# How does a small helical binder meet a greasy, arginine-rich surface?

What does this site ask of a binder? The target is a nucleoside phosphorylase domain-containing protein from the Terrabacteria group. The patch in question mixes two chemistries. Leucine, proline, valine and tryptophan offer a broad apolar surface, while several arginines add positive charge. A binder has to bury greasy side chains against the first without wasting the second. Every structure and every verdict below is computed, not measured in a laboratory.

Target sequence: MSLELWCPLRLEAWAARRGAGTAGVVRTGMGPRRSAAFAGRPAGAGRPGAIVLGLAGAVTDSLEPGDVIVADTVHGPGPDRSAWGPMSEIVRVGLREAGISAVRGPIRSVARPVRGAGRRRLARDGSLVADMESWWLLGADPAPLAVVRVVSDAPAAELASLWLPLRVRRALAVISRIAATLHPREAPIQPDIRRGQQTAALGGIT

Starting binder sequence: DDEDEFLWKLWMKLALEFAEYVKKTKGKPQDPEELDYFRRRIHGIQISLFDDDDDDDDDDDDDDDDDDD

This is the structural model for those sequences.
């Protein structure tokens, strides 16, 4: 069965493509508006199943950057949406076989970024992480088969914006590994011209 | 895609330079102008990488609206 990886952020799609190649990685757009618009587009004639893959912010101190959540219930501005199904368990098992431990649990999708103290309130509903897209993407028809989020930052981080690049680097590497596990492709790469020799600027041969 | 890699590299380079600066000042940087420089540069690229999404434009909506009839 073919899968698509739905990556809301520019950076997420970039990291997923480094792991899985360009085909099958779809950039869906940041935030609620772009996510809702993407979810409203027709899926065409029974195209591949989708897995949401992206970053999320931890809402508890028990999670660290790089930790992986496979979503269960997704809380949002409307009724809760379930992200857990047979593909979610397959994903969690497959990640474990590849050495990536993933936690099943609730997540919350918010319309605006939430800082420190506000994040504690998000944890009251049992959520493990917060993102800005999953609830809206689950409105697609057909809905994504799973939602996978990688922790990019912790709630108590006063210098987080300046250290965020280093934390995101770790989480993006995990996204690349997840993408390679879920959507394996051979030789998935941008054309990288070898200068030098055998390949004159025009596709020499190799 | 090329722009993504460029912005990623620049963002990472600035973050690493900031980390060195913090290390040299034992975790308490003192020069407000240097702190402002790092904050503005790192945060500015972050906004472009997370928020502003104009290189992938399935709806490149810079067209005019045109629905007024």

What does the starting binder bring? It is a 69-residue minibinder with two helices and a long acidic tail. On helix 1, W8, W11, M12, A15, L16, F18, A19 and V22 face the target's apolar residues, while E3 and D4 form salt bridges with target R10. On helix 2, I42, L49 and F50 add more apolar contact. This design is the first incumbent, and each round is compared with the incumbent of its moment.

## M12I with L16F

What if two apolar residues of helix 1 change shape, with the swaps M12I and L16F?

Result: The pair is level with the incumbent by the score, so the incumbent stays. I12 still rests against target P165 and R169, and F16 still meets L166. The binding pose shifts, W8 gains V168, and E3 loses its salt bridge with R10. Probably the swaps matter little because both keep the surface apolar.

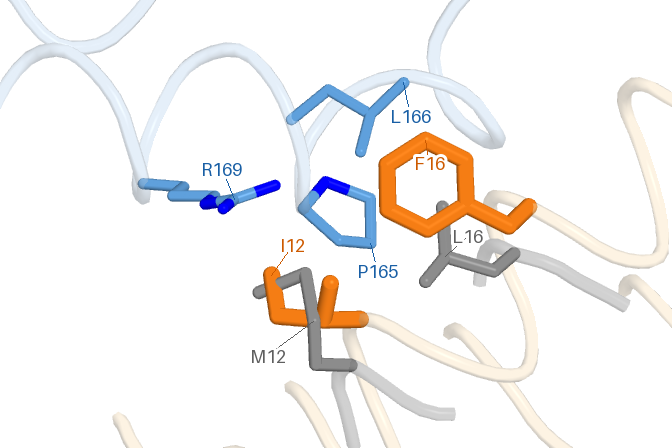
Close-up of M12I and L16F near target P165, L166 and R169, with the old side chains gray, the new ones orange and the target's residues blue. Throughout, dashed lines are the polar contacts of just the one model drawn; a bond that most other predictions lack is treated as absent in the text.

## E3N with D56L

Can the start of helix 1 give up a charge (E3N) while the tail gains a greasy residue (D56L)?

Result: By the score there is no real difference, and the incumbent stays. E3 forms a salt bridge with target R10, whereas the uncharged N3 only grazes it. Residue 56 has no steady contact before or after. The lost salt bridge seems to cost little here, though the paired swap cannot isolate its effect.

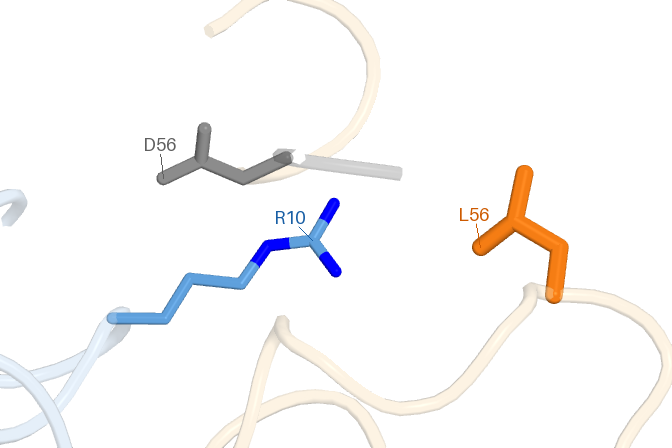
Close-up of D56L near target R10, with the old binder laid onto the new pose.

## W11Y

Will a smaller aromatic ring do at position 11, in the middle of helix 1?

Result: W11Y is inferior by the score, and the incumbent keeps W11. That tryptophan lies against target P165 and V168; with tyrosine, the model no longer places the residue confidently. One likely reason is that tyrosine offers less apolar surface and adds a polar hydroxyl.

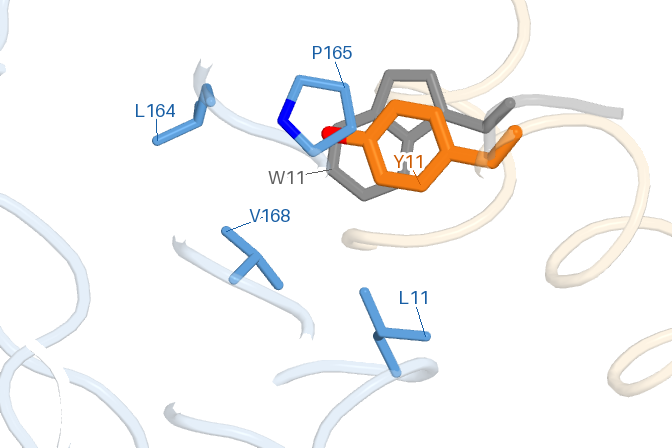
Close-up of W11Y near target L11, L164, P165 and V168.

## E5A with W11F

What if position 11 takes a ring without the hydroxyl (W11F), while E5A removes a charge nearer the start of the helix?

Result: This round is also inferior by the score, so neither swap is kept. E5 had only grazed target W14 and R18, while W11 covered P165 and V168. Neither new residue is placed confidently. Phenylalanine's smaller surface may be part of the reason, but the two swaps are not separated here.

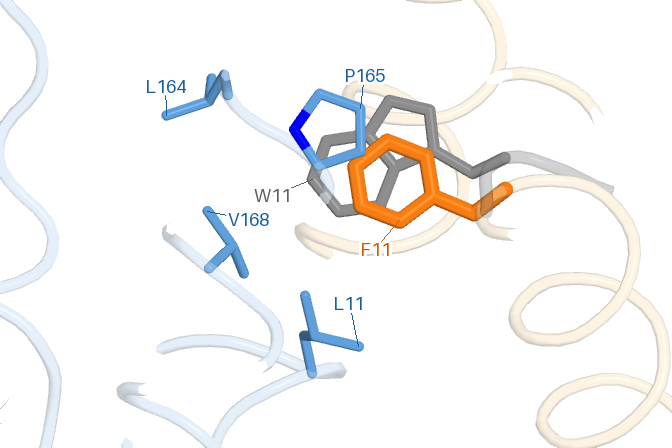
Close-up of W11F near target L11, L164, P165 and V168.

## E5A with D56N

Does E5A behave differently when its partner is D56N, out in the acidic tail?

Result: The score calls it a tie, and the incumbent stays. A5 still grazes target W14 but loses its light touch on R18. Residue 56 has no steady contact in either form, and M12 gains L166. Since E5 made only slight contact to begin with, shortening it probably removes little.

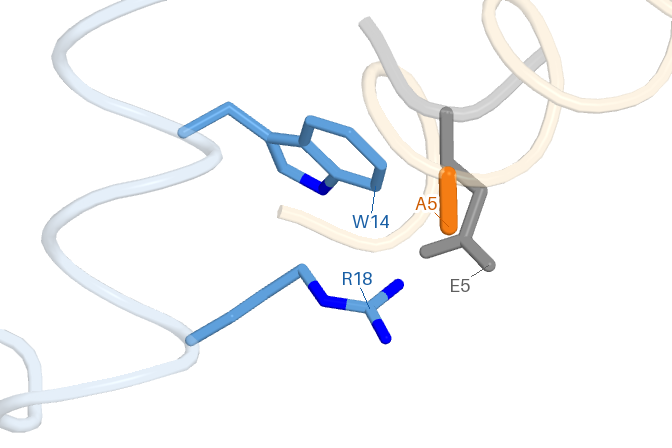
Close-up of E5A near target W14 and R18.

## W11V with A19W

Can bulk be moved along helix 1, away from position 11 (W11V) and onto position 19 (A19W)?

Result: The rearrangement is inferior by the score and is dropped. In the incumbent, W11 rests against target P165 and V168, and the small A19 sits against W163. Afterward neither residue has a reliable placement. Valine's smaller surface and tryptophan's added bulk are both plausible causes, and this round cannot choose between them.

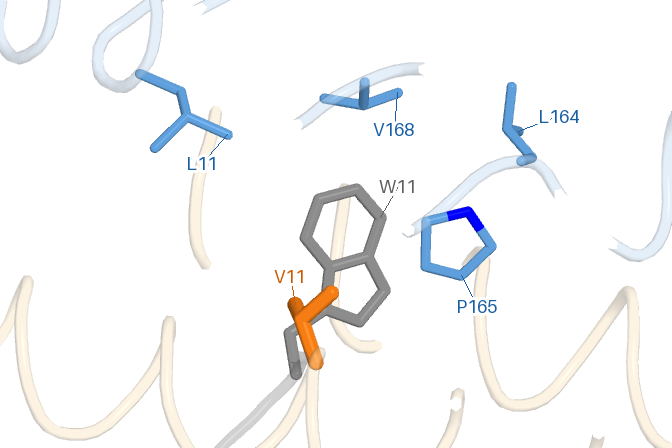
Close-up of W11V near target L11, L164, P165 and V168.

## F38D with D55Y

What if helix 2 gains an acid at position 38 (F38D), while the tail trades one for an aromatic (D55Y)?

Result: By the score the double swap is inferior, and the incumbent is unchanged. F38 only grazed target L162, and D55 had no steady contact. The model is unsure where either replacement sits. An acid beside an apolar leucine is a poor match, which may contribute, but the blame cannot be assigned.

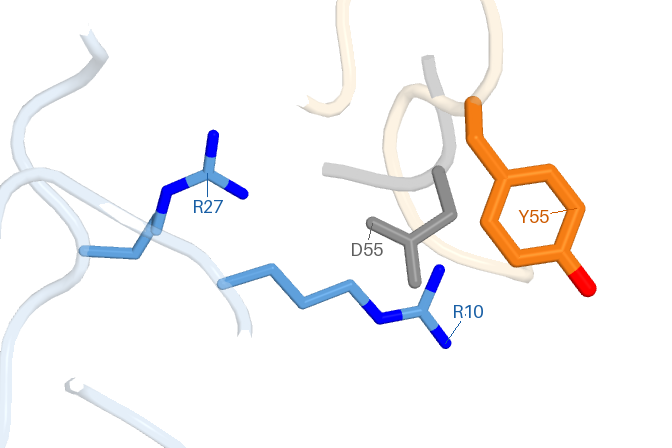
Close-up of D55Y near target R10 and R27.

## A15G

What happens if an already small residue on helix 1 loses its last side-chain carbon?

Result: A15G is superior by the score and becomes the new incumbent. Yet the local contact thins: A15 rested against target P165 and L166, while G15 only grazes them. On helix 2, H43 gains contact with L162. These contacts alone do not explain the size of the predicted gain.

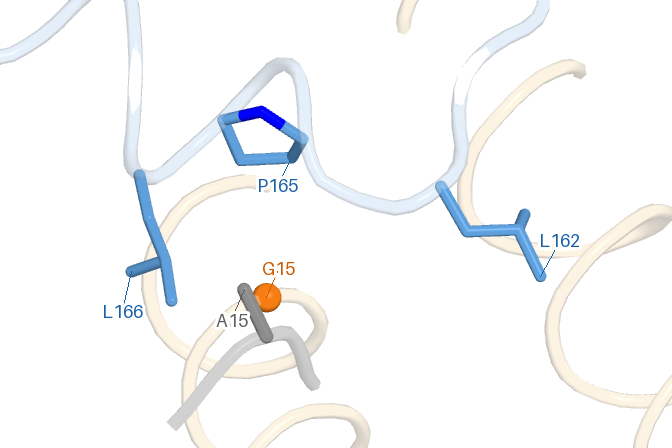
Close-up of A15G near target L162, P165 and L166.

## E5A alone

With G15 in place, does E5A change anything by itself?

Result: Nothing clear; the swap is level by the score, and the incumbent keeps E5. Both the glutamate and the alanine only graze target W14. The charge at this position appears to add little to predicted binding, which would fit such light contact.

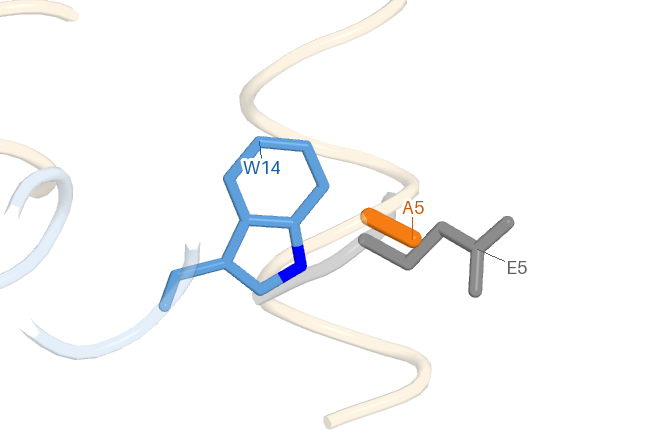
Close-up of E5A near target W14.

## F18M

Can a flexible, greasy methionine stand in for the aromatic ring at position 18 of helix 1?

Result: F18M is far inferior by the score, so F18 remains. The phenylalanine lies against target L162 and W163, and its replacement has no dependable placement. Both side chains are apolar, so the loss of the aromatic ring beside a tryptophan is a likely reason.

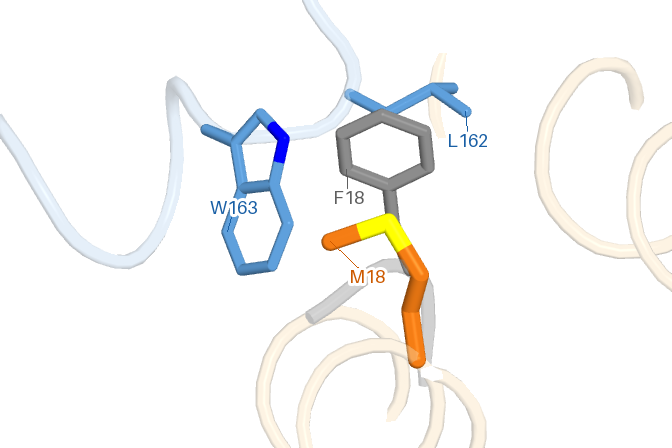
Close-up of F18M near target L162 and W163.

## L49P with D53E

How does the end of helix 2 take a proline (L49P), with a longer acid in the following loop (D53E)?

Result: The pair is inferior by the score, and the incumbent holds. L49 makes backbone hydrogen bonds with target R10 and L11 and also rests its side chain on L11. D53 merely brushes R27 and R34. Confidence in both positions is lost. Proline often disrupts helices, so it may disturb this backbone pairing, though D53E was changed too.

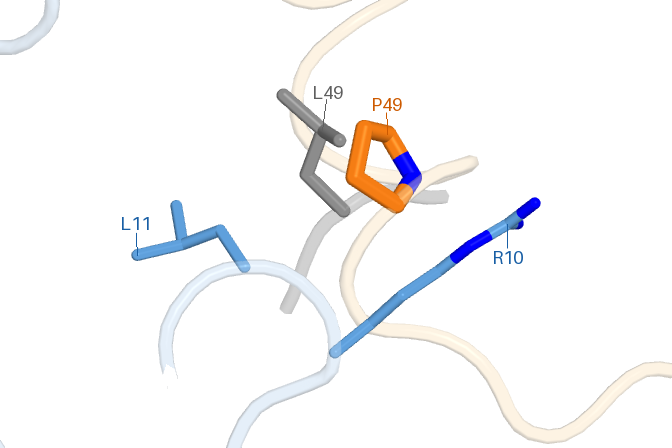
Close-up of L49P near target R10 and L11, with the variant laid onto the earlier design's pose.

## F50E

What if the neighboring aromatic on helix 2 becomes a charged glutamate?

Result: F50E is inferior by the score and is not carried forward. F50 touches four apolar target residues: L9, L11, L159 and L164. The model cannot settle E50 at the interface. A negative charge is poorly suited to a cluster of leucines, which probably explains the drop.

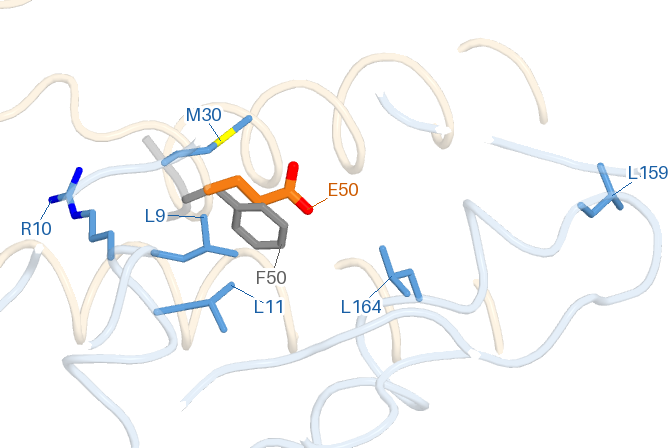
Close-up of F50E near target L9, R10, L11, M30, L159 and L164.

## F38L with L49D

Could position 38 stay greasy (F38L) while position 49 becomes acidic (L49D)?

Result: Together these swaps are far inferior by the score, so both are discarded. F38 only brushes target L162, whereas L49 has backbone hydrogen bonds with R10 and L11 and side-chain contact with L11. Neither replacement is placed with confidence. An acid facing L11 is the likelier problem, but F38L is not tested separately.

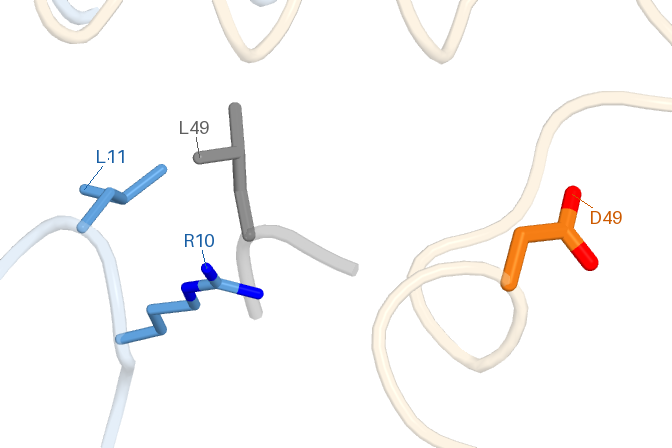
Close-up of L49D near target R10 and L11, with the variant laid onto the earlier design's pose.

## E5D with D63N

Does a shorter acid at position 5 (E5D) find a better partner, with D63N changed far along the tail?

Result: The score sees no meaningful change, and the incumbent stays. D5 gains a hydrogen bond to target W14 and a salt bridge with R18, while D51 gains one with R27. W11, however, loses L11, and residue 63 has no steady contact. The new polar contacts may simply be offset by what is lost.

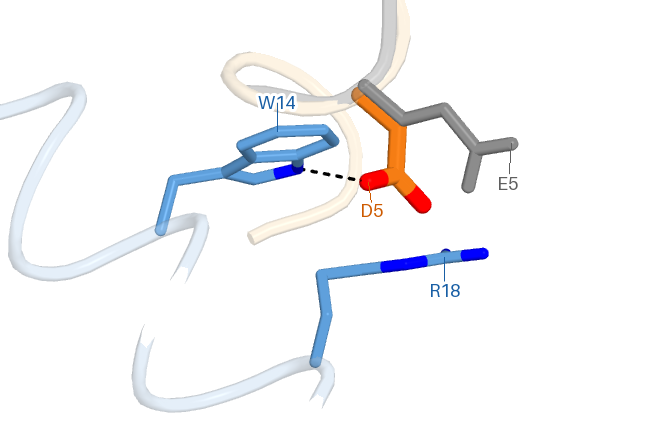
Close-up of E5D near target W14 and R18.

## D4V with M12V

What if valine replaces both an acid near the start of helix 1 (D4V) and a methionine further along (M12V)?

Result: The double swap is far superior by the score and becomes the incumbent. D4 had a salt bridge with target R10; V4 gives it up but still rests against R10 and W14. V12 keeps R169 and loses P165. The pose shifts, W8 regains V168, and the E3 salt bridge disappears. An apolar residue may suit W14 better than an acid, but neither valine can claim the gain alone.

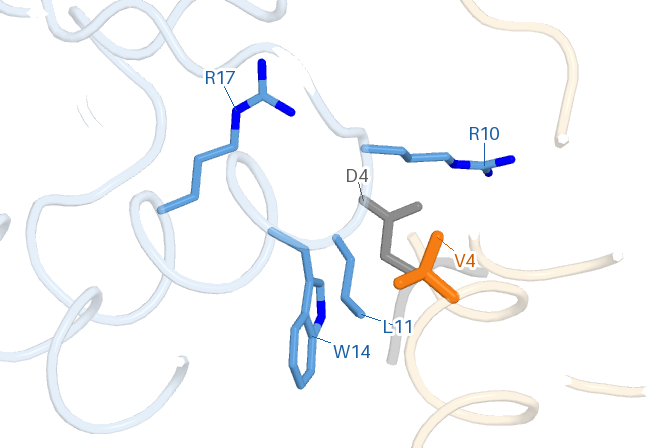
Close-up of D4V near target R10, L11, W14 and R17.

## W8F

Can the tryptophan at position 8 of helix 1 shrink to phenylalanine?

Result: W8F is superior by the score, and the incumbent now carries F8. The ring still meets target L11, W14, R169 and L172, giving up only V168. Elsewhere, D1 gains a salt bridge with R17. Perhaps the smaller aromatic fits this surface more comfortably.

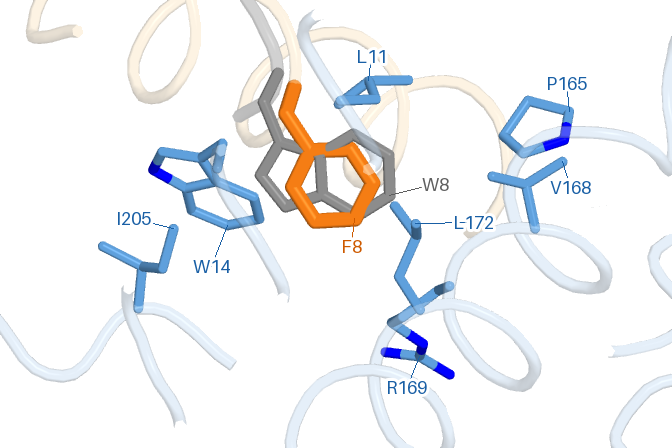
Close-up of W8F near target L11, W14, P165, V168, R169, L172 and I205.

## W11Y again

Does the tyrosine swap at position 11 fare the same in this changed background?

Result: This time W11Y is level by the score, though the incumbent still keeps W11. Tyrosine holds target P165 and V168 but loses L164, while F50 gains V168. The retained aromatic contact may explain the tolerance, so the cost of this swap depends on its surroundings.

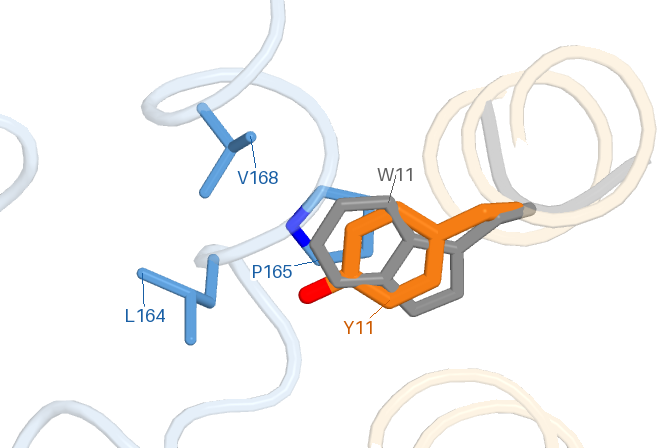
Close-up of W11Y near target L164, P165 and V168.

## E5A again

And does removing the charge at position 5 matter now?

Result: It does not, as far as the score can tell, and E5 stays. Glutamate and alanine both rest against target W14. D1 loses its salt bridge with R17, while F50 gains V168. Contact with W14 evidently does not require a charge here.

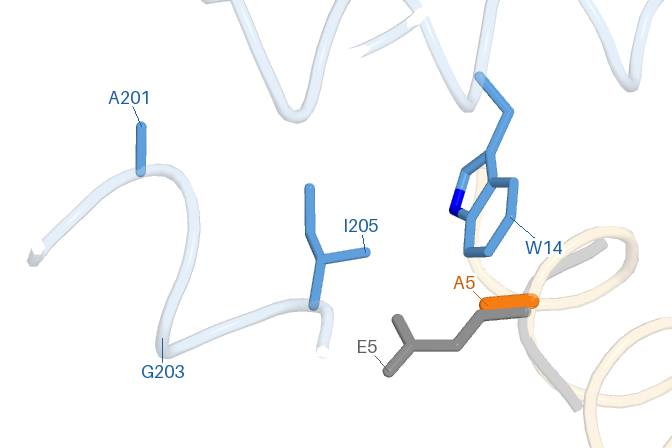
Close-up of E5A near target W14, A201, G203 and I205.

## Which design stands at the end?

The overall best carries D4V, W8F, M12V and A15G, and is far superior to the starting design by the score. Its interface is predicted with confidence.

Final binder sequence: DDEVEFLFKLWVKLGLEFAEYVKKTKGKPQDPEELDYFRRRIHGIQISLFDDDDDDDDDDDDDDDDDDD

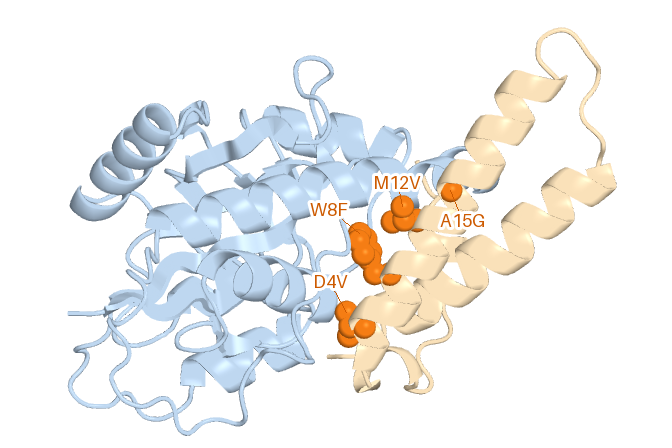
The whole final complex, with the target pale blue, the binder pale orange and the side chains that differ from the start shown as orange spheres.

## What does this target want from a binder?

The predictions favor an apolar first helix. F8 covers target L11, W14, R169 and L172, and W11 covers L164, P165 and V168. F18 sits on L162 and W163. Position 18 gives the clearest lesson: keep the aromatic, since methionine alone is far inferior. Position 11 favors a large aromatic, although tyrosine is tolerated in the later background. At position 8, phenylalanine is preferred to tryptophan.

Small residues have a place too. Glycine is favored at position 15, for reasons the contacts leave open. Valines at 4 and 12 are favored as a pair, with their separate shares unknown.

On helix 2, F50 should stay apolar; glutamate is unfavorable there. Leucine at 49 looks worth keeping, because both proline and aspartate appear in inferior designs, though each came with another swap.

What about the arginines? In the final model, D1 pairs with R17, E3 with R10, and D53 and D54 with R34. These are reasonable uses of acidic residues at the edges of the binder's sequence, but their individual value is unproven. Position 5 tolerates loss of charge, and an added salt bridge there brings no clear gain. The predictions therefore advise securing the apolar contacts first, keeping acids away from the leucines, and not counting on every new salt bridge to improve binding.